Biochemist: The target is small, acid-soluble spore protein I from Paenibacillaceae.

Target sequence: MNTIDLRQAIITRVKDKSNEELTDIIQDSIGSDERALPGLGVLFEMIWQDSSASDQSRMVNSLHQHLHTDSGAPESGLGHS

Starting minibinder: SIDFLLPKIIPLIAFMLADSKKGKKAKKLYKKLVKAREKGDKKEALKLLKEIEDEMPEEDKKILKMFVEKYDKMLQ

A model of the two together, with the target as the first chain:
């Protein structure tokens, strides 16, 4: 290895995990130390790159809806784009 | 350079530790490691990295060892 690579280290760590283990890793990383965010980012990269355009749109819609539910406003966003 | 290595090691450890329901000792050592990095205390950081490595499960230890060994060599 001629370069220490965080992305590759994260991939190596999760490569042989079951779906259940991956779910636990994601859930445990959410809300933990903010320095775990790059690891979650690497996982999201892989999920995004393996997803269809339809699934990518659903993920973005879910994110947009999440960003607009904490204000106490009823339906502040339409949940897409 | 050694200045780029510790900023990569810390997020890796944070990710490993987030996954654990246990490891209070490793989490305490990790918080000290973050402080040592903020102070620029590379010798203390190396000591803490080796202690954290020893607290990790075998699969994580194998991954972390490569980074810790490189940090150790670059500090010498």
């Amino acid at each position: 290895m001629n370069t220490i690579d965080l992305r590759q280290a994260i991939i190596t760590r999760v490569k042989d995990k079951s779906n259940e283990e991956l779910t636990d890793i994601i859930q445990d990383s959410i809300g933990s130390d903010e320095r775990a965010l790059p690891g979650l980012g690497v996982l999201f990269e892989m999920i995004w790159q393996d997803s269809s355009a339809s699934d990518q749109s659903r993920m973005v819609n879910s994110l947009h809806q999440h960003l607009h539910t904490d204000s106490g406003a009823p339906e502040s966003g339409l949940g897409h784009s | 350079s050694i200045d780029f290595l510790l900023p990569k090691i810390i997020p890796l450890i944070a990710f490993m530790l987030a996954d654990s329901k246990k490891g209070k000792k490793a989490k305490k050592l990790y918080k000290k490691l973050v402080k040592a990095r903020e102070k620029g205390d590379k010798k203390e950081a190396l000591k803490l990295l080796k202690e954290i490595e020893d607290e990790m499960p075998e699969e994580d230890k194998k991954i972390l060892k490569m980074f810790v060994e490189k940090y150790d060599k670059m500090l010498q």

Structural biologist: All the structures and effects on binding here are predictions from computer models of the interface, not measurements.

Biochemist: What does L12I do in the binder's first helix?

Structural biologist: It ranks worse than the starting design. The binder's Leu12 rests against the target's Ala9, and isoleucine keeps that contact and adds the target's Leu6. However, binder Asp19 and Lys21 lose their salt bridges to target Arg13 and Asp28, and binder Lys22 comes near the similarly charged Arg13. Branching close to the backbone may shift how the helix sits. Leucine stays.

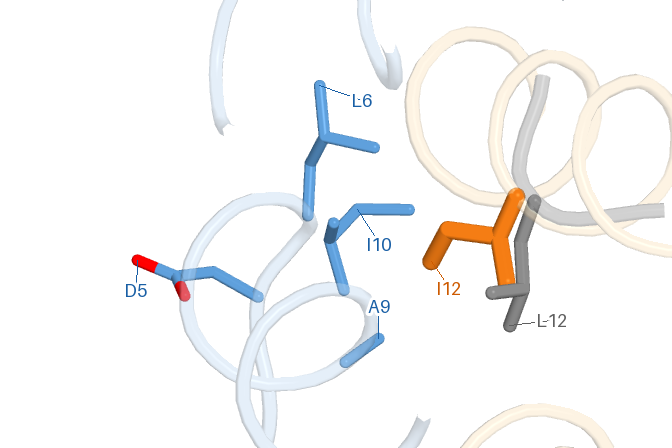
The L12I change beside target Leu6 and Ala9, with the old side chain in gray, the new one in orange and target residues in blue. Only one of the repeated predictions is pictured each time, with dashes for its possible hydrogen bonds; some don't hold up in repeat predictions, and the text doesn't count them.

Biochemist: What about D19G/K21I?

Structural biologist: The ranking is about the same, so neither change is kept. The binder's Asp19 touches target Ile25 and pairs with target Arg13, but also lies near the negative Asp28. Glycine only grazes Asp28. In the adjoining binder loop, Ile21 gives up lysine's salt bridge to Asp28. Either those bridges contribute little, or relief from repulsion offsets their loss.

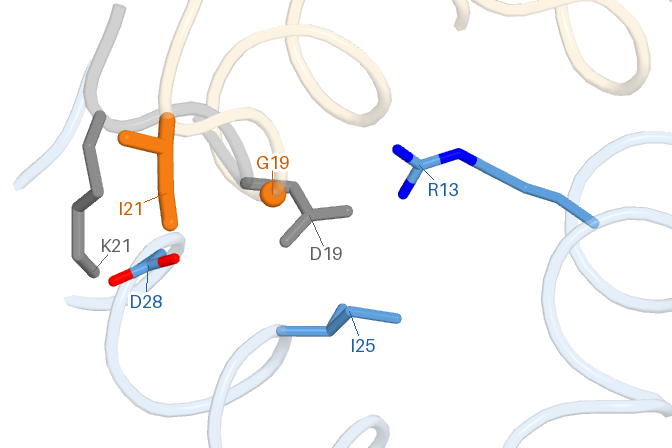
The D19G/K21I changes with target Arg13, Ile25 and Asp28.

Biochemist: How does A18L/E59L fare, in the first and fourth helices?

Structural biologist: It ranks far worse and is dropped. The binder's small Ala18 sits against target Ser29, while its Glu59 forms a salt bridge with target Lys17. Leucine could crowd the first site and cannot pair charges at the second. The variant has no reliable modelled placement, so both explanations are inferences.

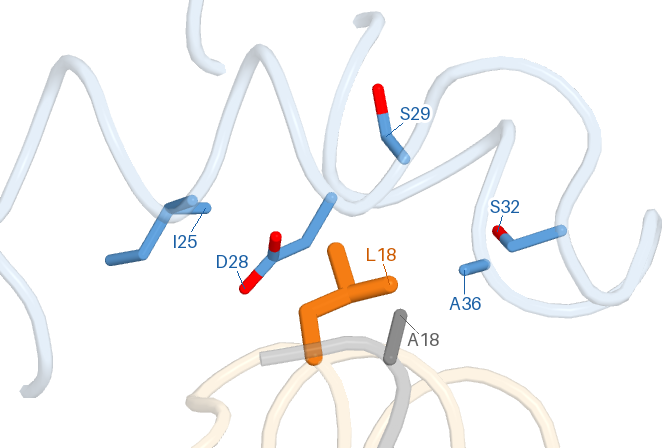
The A18L change near target Ile25, Ser29 and Ala36.

Biochemist: And A18T/D60N?

Structural biologist: This also ranks far worse than the start, with no trustworthy binding arrangement. Threonine adds a branch where binder Ala18 meets target Ser29, and asparagine removes the charge that binder Asp60 offers target Arg13. Both variants at position 18 enlarge alanine, but both also remove an acid from the fourth helix, so I cannot separate crowding from lost charge.

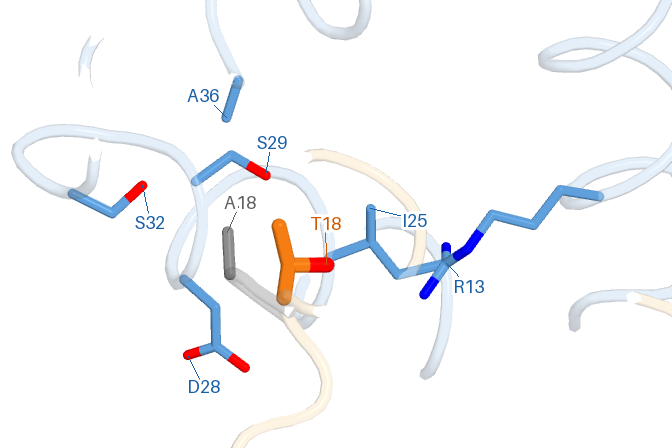
The A18T change near target Asp28, Ser29 and Ser32.

Biochemist: What happens with D19Q/K28R?

Structural biologist: The pair is predicted to stabilize the complex and becomes the best design so far. Binder Gln19 keeps the contact with target Ile25 and trades the Arg13 salt bridge for a hydrogen bond to target Ser29. Being neutral, it also avoids repelling the target's Asp28. Binder Glu59 now pairs with Arg13, while binder Phe15 and Met16 lose touch with that arginine and Ala18 with Ser29. Position 28, in the binder's second helix, has no lasting target contact as lysine or arginine. That points toward Gln19, though its effect is not isolated.

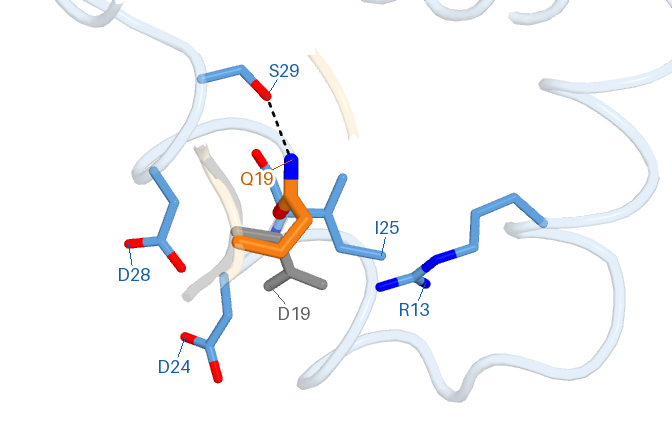
The D19Q change among target Arg13, Ile25, Asp28 and Ser29.

Biochemist: What does P11Q do on that background?

Structural biologist: It ranks better and is carried forward. The binder's Pro11, within the first helix, lies against target Pro38. Glutamine keeps that contact and also reaches target Leu6, while binder Gln19 gains a hydrogen bond to target Arg13. The longer side chain may fill the space better, and replacing proline restores a backbone hydrogen bond donor, which could steady the helix.

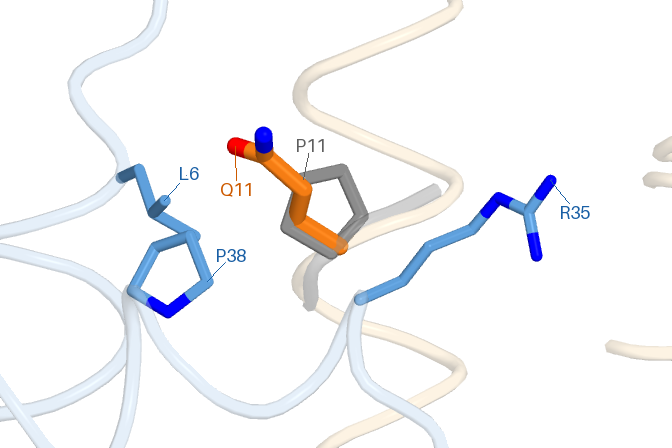
The P11Q change with target Leu6, Arg35 and Pro38.

Biochemist: How about tyrosine at two positions, F15Y/E59Y?

Structural biologist: That ranks far worse than the best design so far, and the model cannot place it with confidence. The binder's Phe15 nestles among the target's Ile10, Val14, Ile25, Gly39 and Leu43, a nonpolar pocket where a hydroxyl could be costly to bury. Tyrosine at binder position 59 also removes the acid that lies against target Arg13 and pairs with Lys17. Either change could be responsible, and neither is kept.

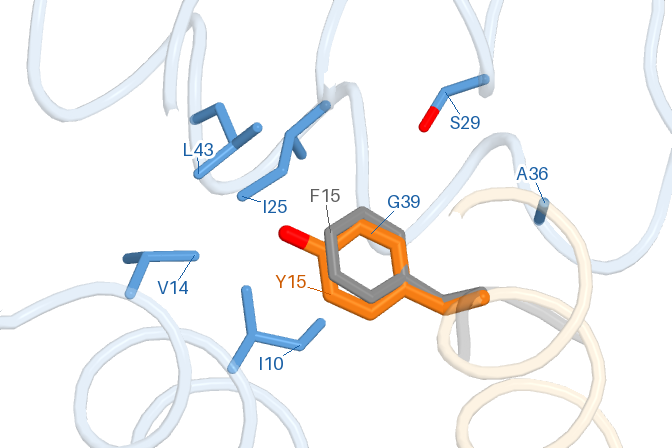
The F15Y change among target Ile10, Val14, Ile25, Gly39 and Leu43.

Biochemist: What comes of I63E/K70N, both in the fourth helix?

Structural biologist: They are predicted to destabilize the complex greatly, so both are discarded. Binder Ile63 spans the target's Ala9, Thr12 and Arg13. Glutamate keeps only Arg13, although it forms a salt bridge there. Binder Glu59 and Asp60 no longer lie snugly against that arginine, and binder Leu12 loses target Leu6. Asn70 still touches target Ile4, as lysine does, so I suspect the main cost is lost nonpolar coverage at position 63.

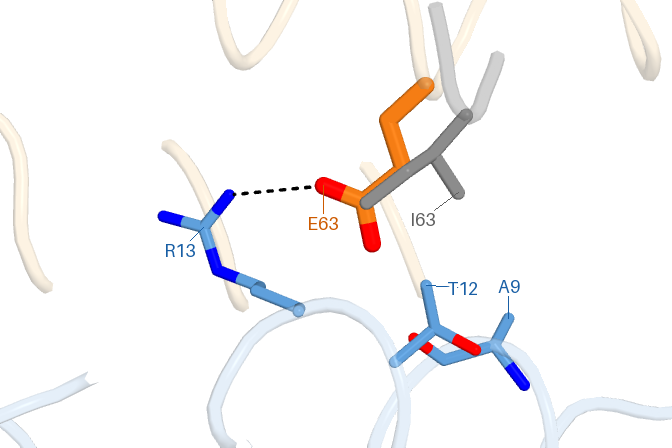
The I63E change beside target Ala9, Thr12 and Arg13.

Biochemist: And Q19D/I63T?

Structural biologist: The variant ranks far worse and is set aside. Binder Asp19 regains its salt bridge to target Arg13, and binder Phe15 and Met16 touch that arginine again, while Glu59 and Asp60 lose their close fit against it. The smaller Thr63 reaches only target Ala9. This fits a need for a bulky nonpolar residue at binder position 63, but undoing Gln19 may also contribute.

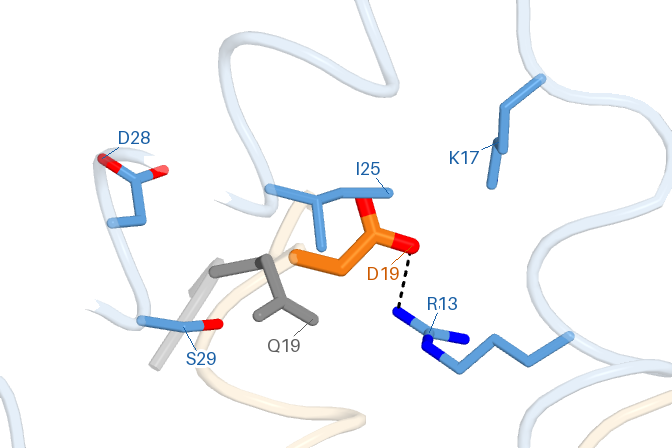
The Q19D change with target Arg13, Ile25 and Asp28.

Biochemist: Back in the first helix, what is the result of L12Q/A14I?

Structural biologist: It ranks far worse, with no dependable position on the target, and is not kept. Binder Leu12 covers the target's Leu6 and Ala9, nonpolar partners less suited to glutamine. Binder Ala14 fits against target Arg35 and Ala36, where isoleucine may be too large. The pair does not tell us which matters more.

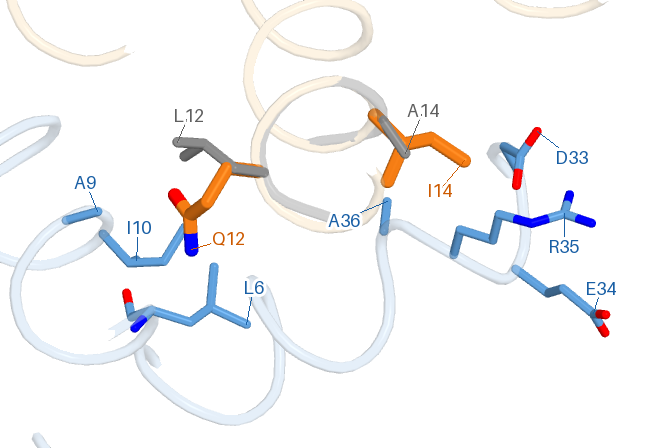
The L12Q/A14I variant laid onto the earlier design's pose, near target Leu6, Ala9, Arg35 and Ala36.

Biochemist: How does I9T/Y30F compare?

Structural biologist: It is predicted to stabilize the complex, making it the best design so far. Binder position 9, in the first helix, has no consistent target contact before or after. In the second helix, binder Tyr30 touches and hydrogen bonds to target Asp33, whereas phenylalanine only brushes Asp33 and Arg35. That bond appears dispensable, but the contacts do not explain the gain, and neither change can be credited alone.

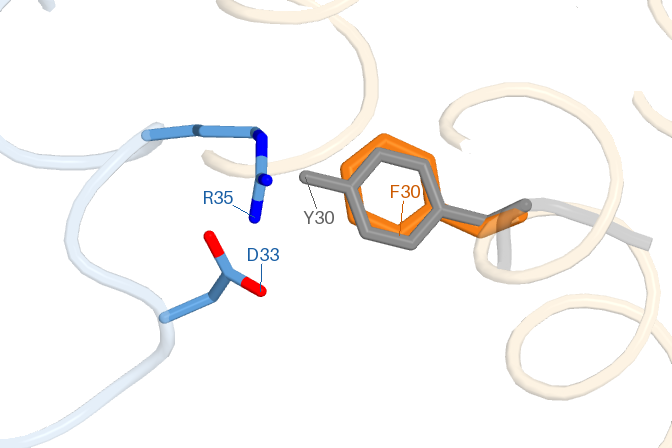
The Y30F change beside target Asp33 and Arg35.

Biochemist: What does K8Q do by itself?

Structural biologist: It ranks far worse, so lysine stays. In the best design so far, binder Lys8 only skims the target's Ile4 and Leu6. Glutamine settles against Leu6, but binder Leu5 loses target Ile4, and binder Ile63 loses target Ala9 and Thr12. The cost seems indirect, perhaps a shift that loosens both the first and fourth helices.

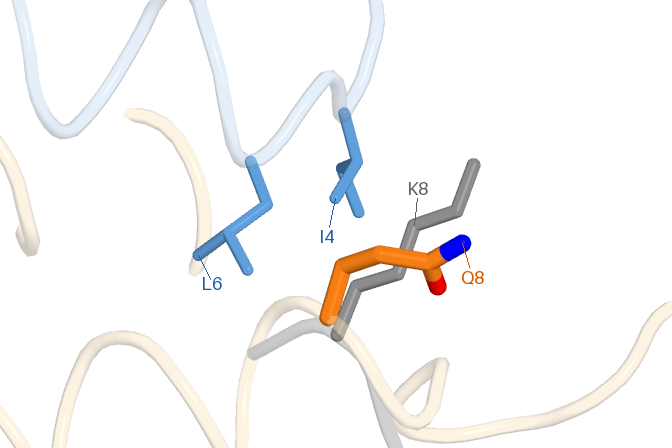
The K8Q change near target Ile4 and Leu6.

Biochemist: What about A14E/F67H?

Structural biologist: This pair ranks far worse too, and no convincing complex emerges. Glutamate at binder position 14 might seem a match for target Arg35, but it needs much more room than alanine beside that residue and Ala36. In the fourth helix, histidine makes binder Phe67 smaller and more polar where it covers target Ile4 and Ala9. Both are plausible costs, and both changes are dropped.

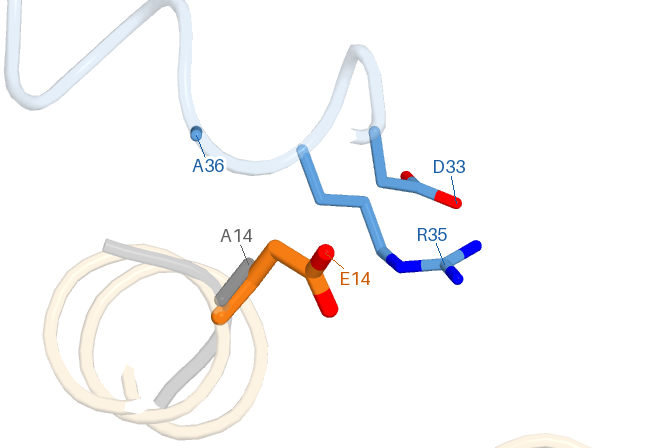
The A14E change with target Asp33, Arg35 and Ala36.

Biochemist: And if the changes are combined as L5F/K8Q?

Structural biologist: The variant ranks about level with the best design so far and does not replace it. Binder Phe5 touches target Ile4 more lightly than leucine does, but Gln8 hydrogen bonds to the backbone of target Leu6, and binder Phe67 gains target Asp5. Since K8Q alone ranks far worse, Phe5 appears to compensate, perhaps by letting this end of the target settle differently.

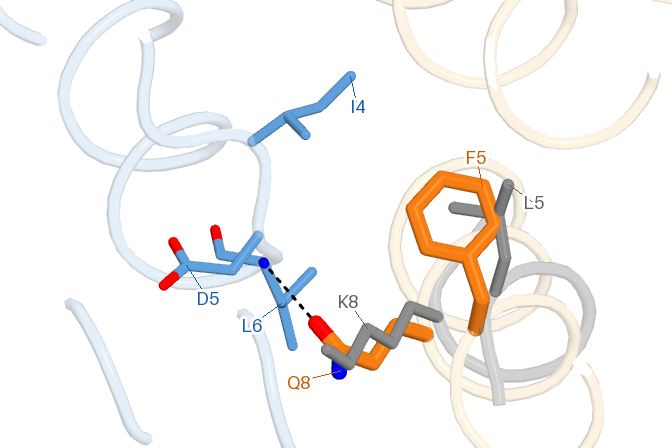
The L5F/K8Q changes beside target Ile4, Asp5 and Leu6.

Biochemist: How does L5M/A14R turn out?

Structural biologist: It ranks far worse, its placement is uncertain, and it is rejected. Methionine keeps a nonpolar side chain where binder Leu5 meets target Ile4. Arginine at binder position 14 brings bulk and positive charge beside target Arg35, making it the likelier culprit. Isoleucine, glutamate and arginine there all accompany large losses, which suggests size matters, though each comes with a second change.

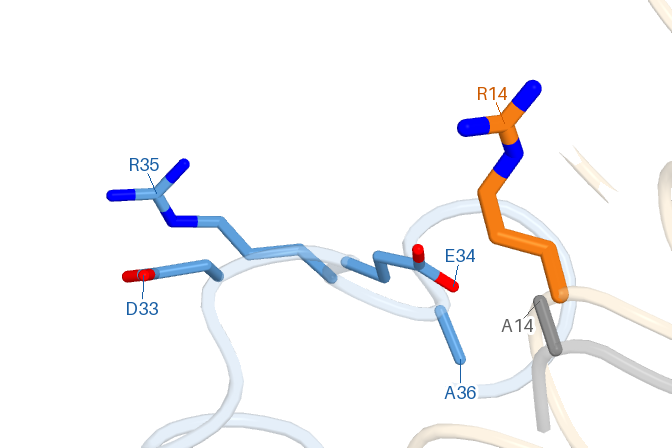
The A14R change near target Asp33, Arg35 and Ala36.

Biochemist: What about L5F alone?

Structural biologist: The ranking is essentially unchanged, so leucine stays. Binder Phe5 lies against target Ile4 just as leucine does, and binder Phe67 picks up target Asp5. This position seems to accept either nonpolar side chain, with no evident benefit from the ring on its own.

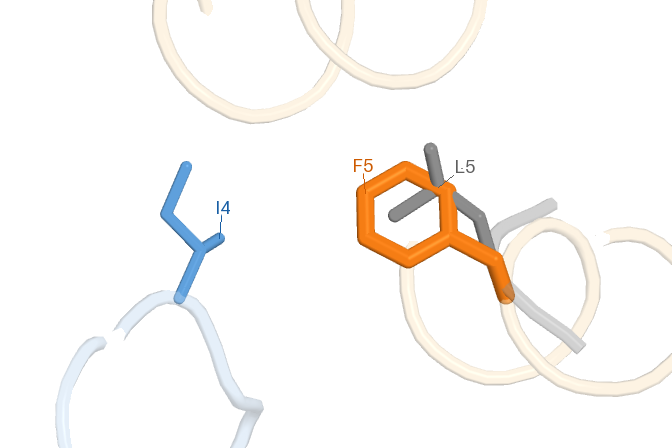
The L5F change beside target Ile4.

Biochemist: Which design is best overall?

Structural biologist: The one carrying D19Q/K28R, P11Q and I9T/Y30F. It ranks far better than the start, and its interface is predicted with confidence.

Final sequence: SIDFLLPKTIQLIAFMLAQSKKGKKAKRLFKKLVKAREKGDKKEALKLLKEIEDEMPEEDKKILKMFVEKYDKMLQ

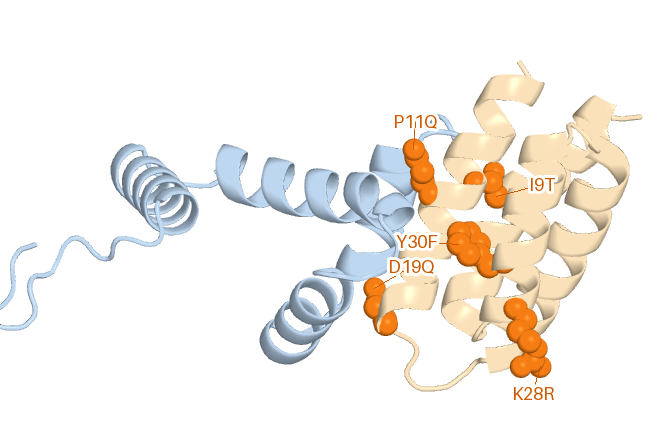
The whole final complex, with the target in pale blue, the binder in pale orange and side chains that differ from the start as orange spheres.

Biochemist: So what does this target want from a binder?

Structural biologist: The predictions favor a nonpolar core built from the binder's first and fourth helices. Phe15 fills the target pocket around Ile10, Val14, Ile25 and Leu43, Leu12 covers target Leu6 and Ala9, and Ile63 spans target Ala9, Thr12 and Arg13. Binder Leu5 and Phe67 cover target Ile4, while binder Ile10 and Val34 meet target Arg35.

Around that core, they favor acids at binder positions 59 and 60 for the target's Arg13 and Lys17, glutamine at 11 against target Leu6 and Pro38, and a neutral hydrogen bonder such as glutamine at 19.

They argue against enlarging the binder's Ala14 or Ala18, making its core more polar, or removing those acids, although that evidence comes from paired changes. Single changes also caution against isoleucine at 12, and against glutamine at 8 while Leu5 remains. An added salt bridge to target Arg13 is not predicted to make up for lost nonpolar contact.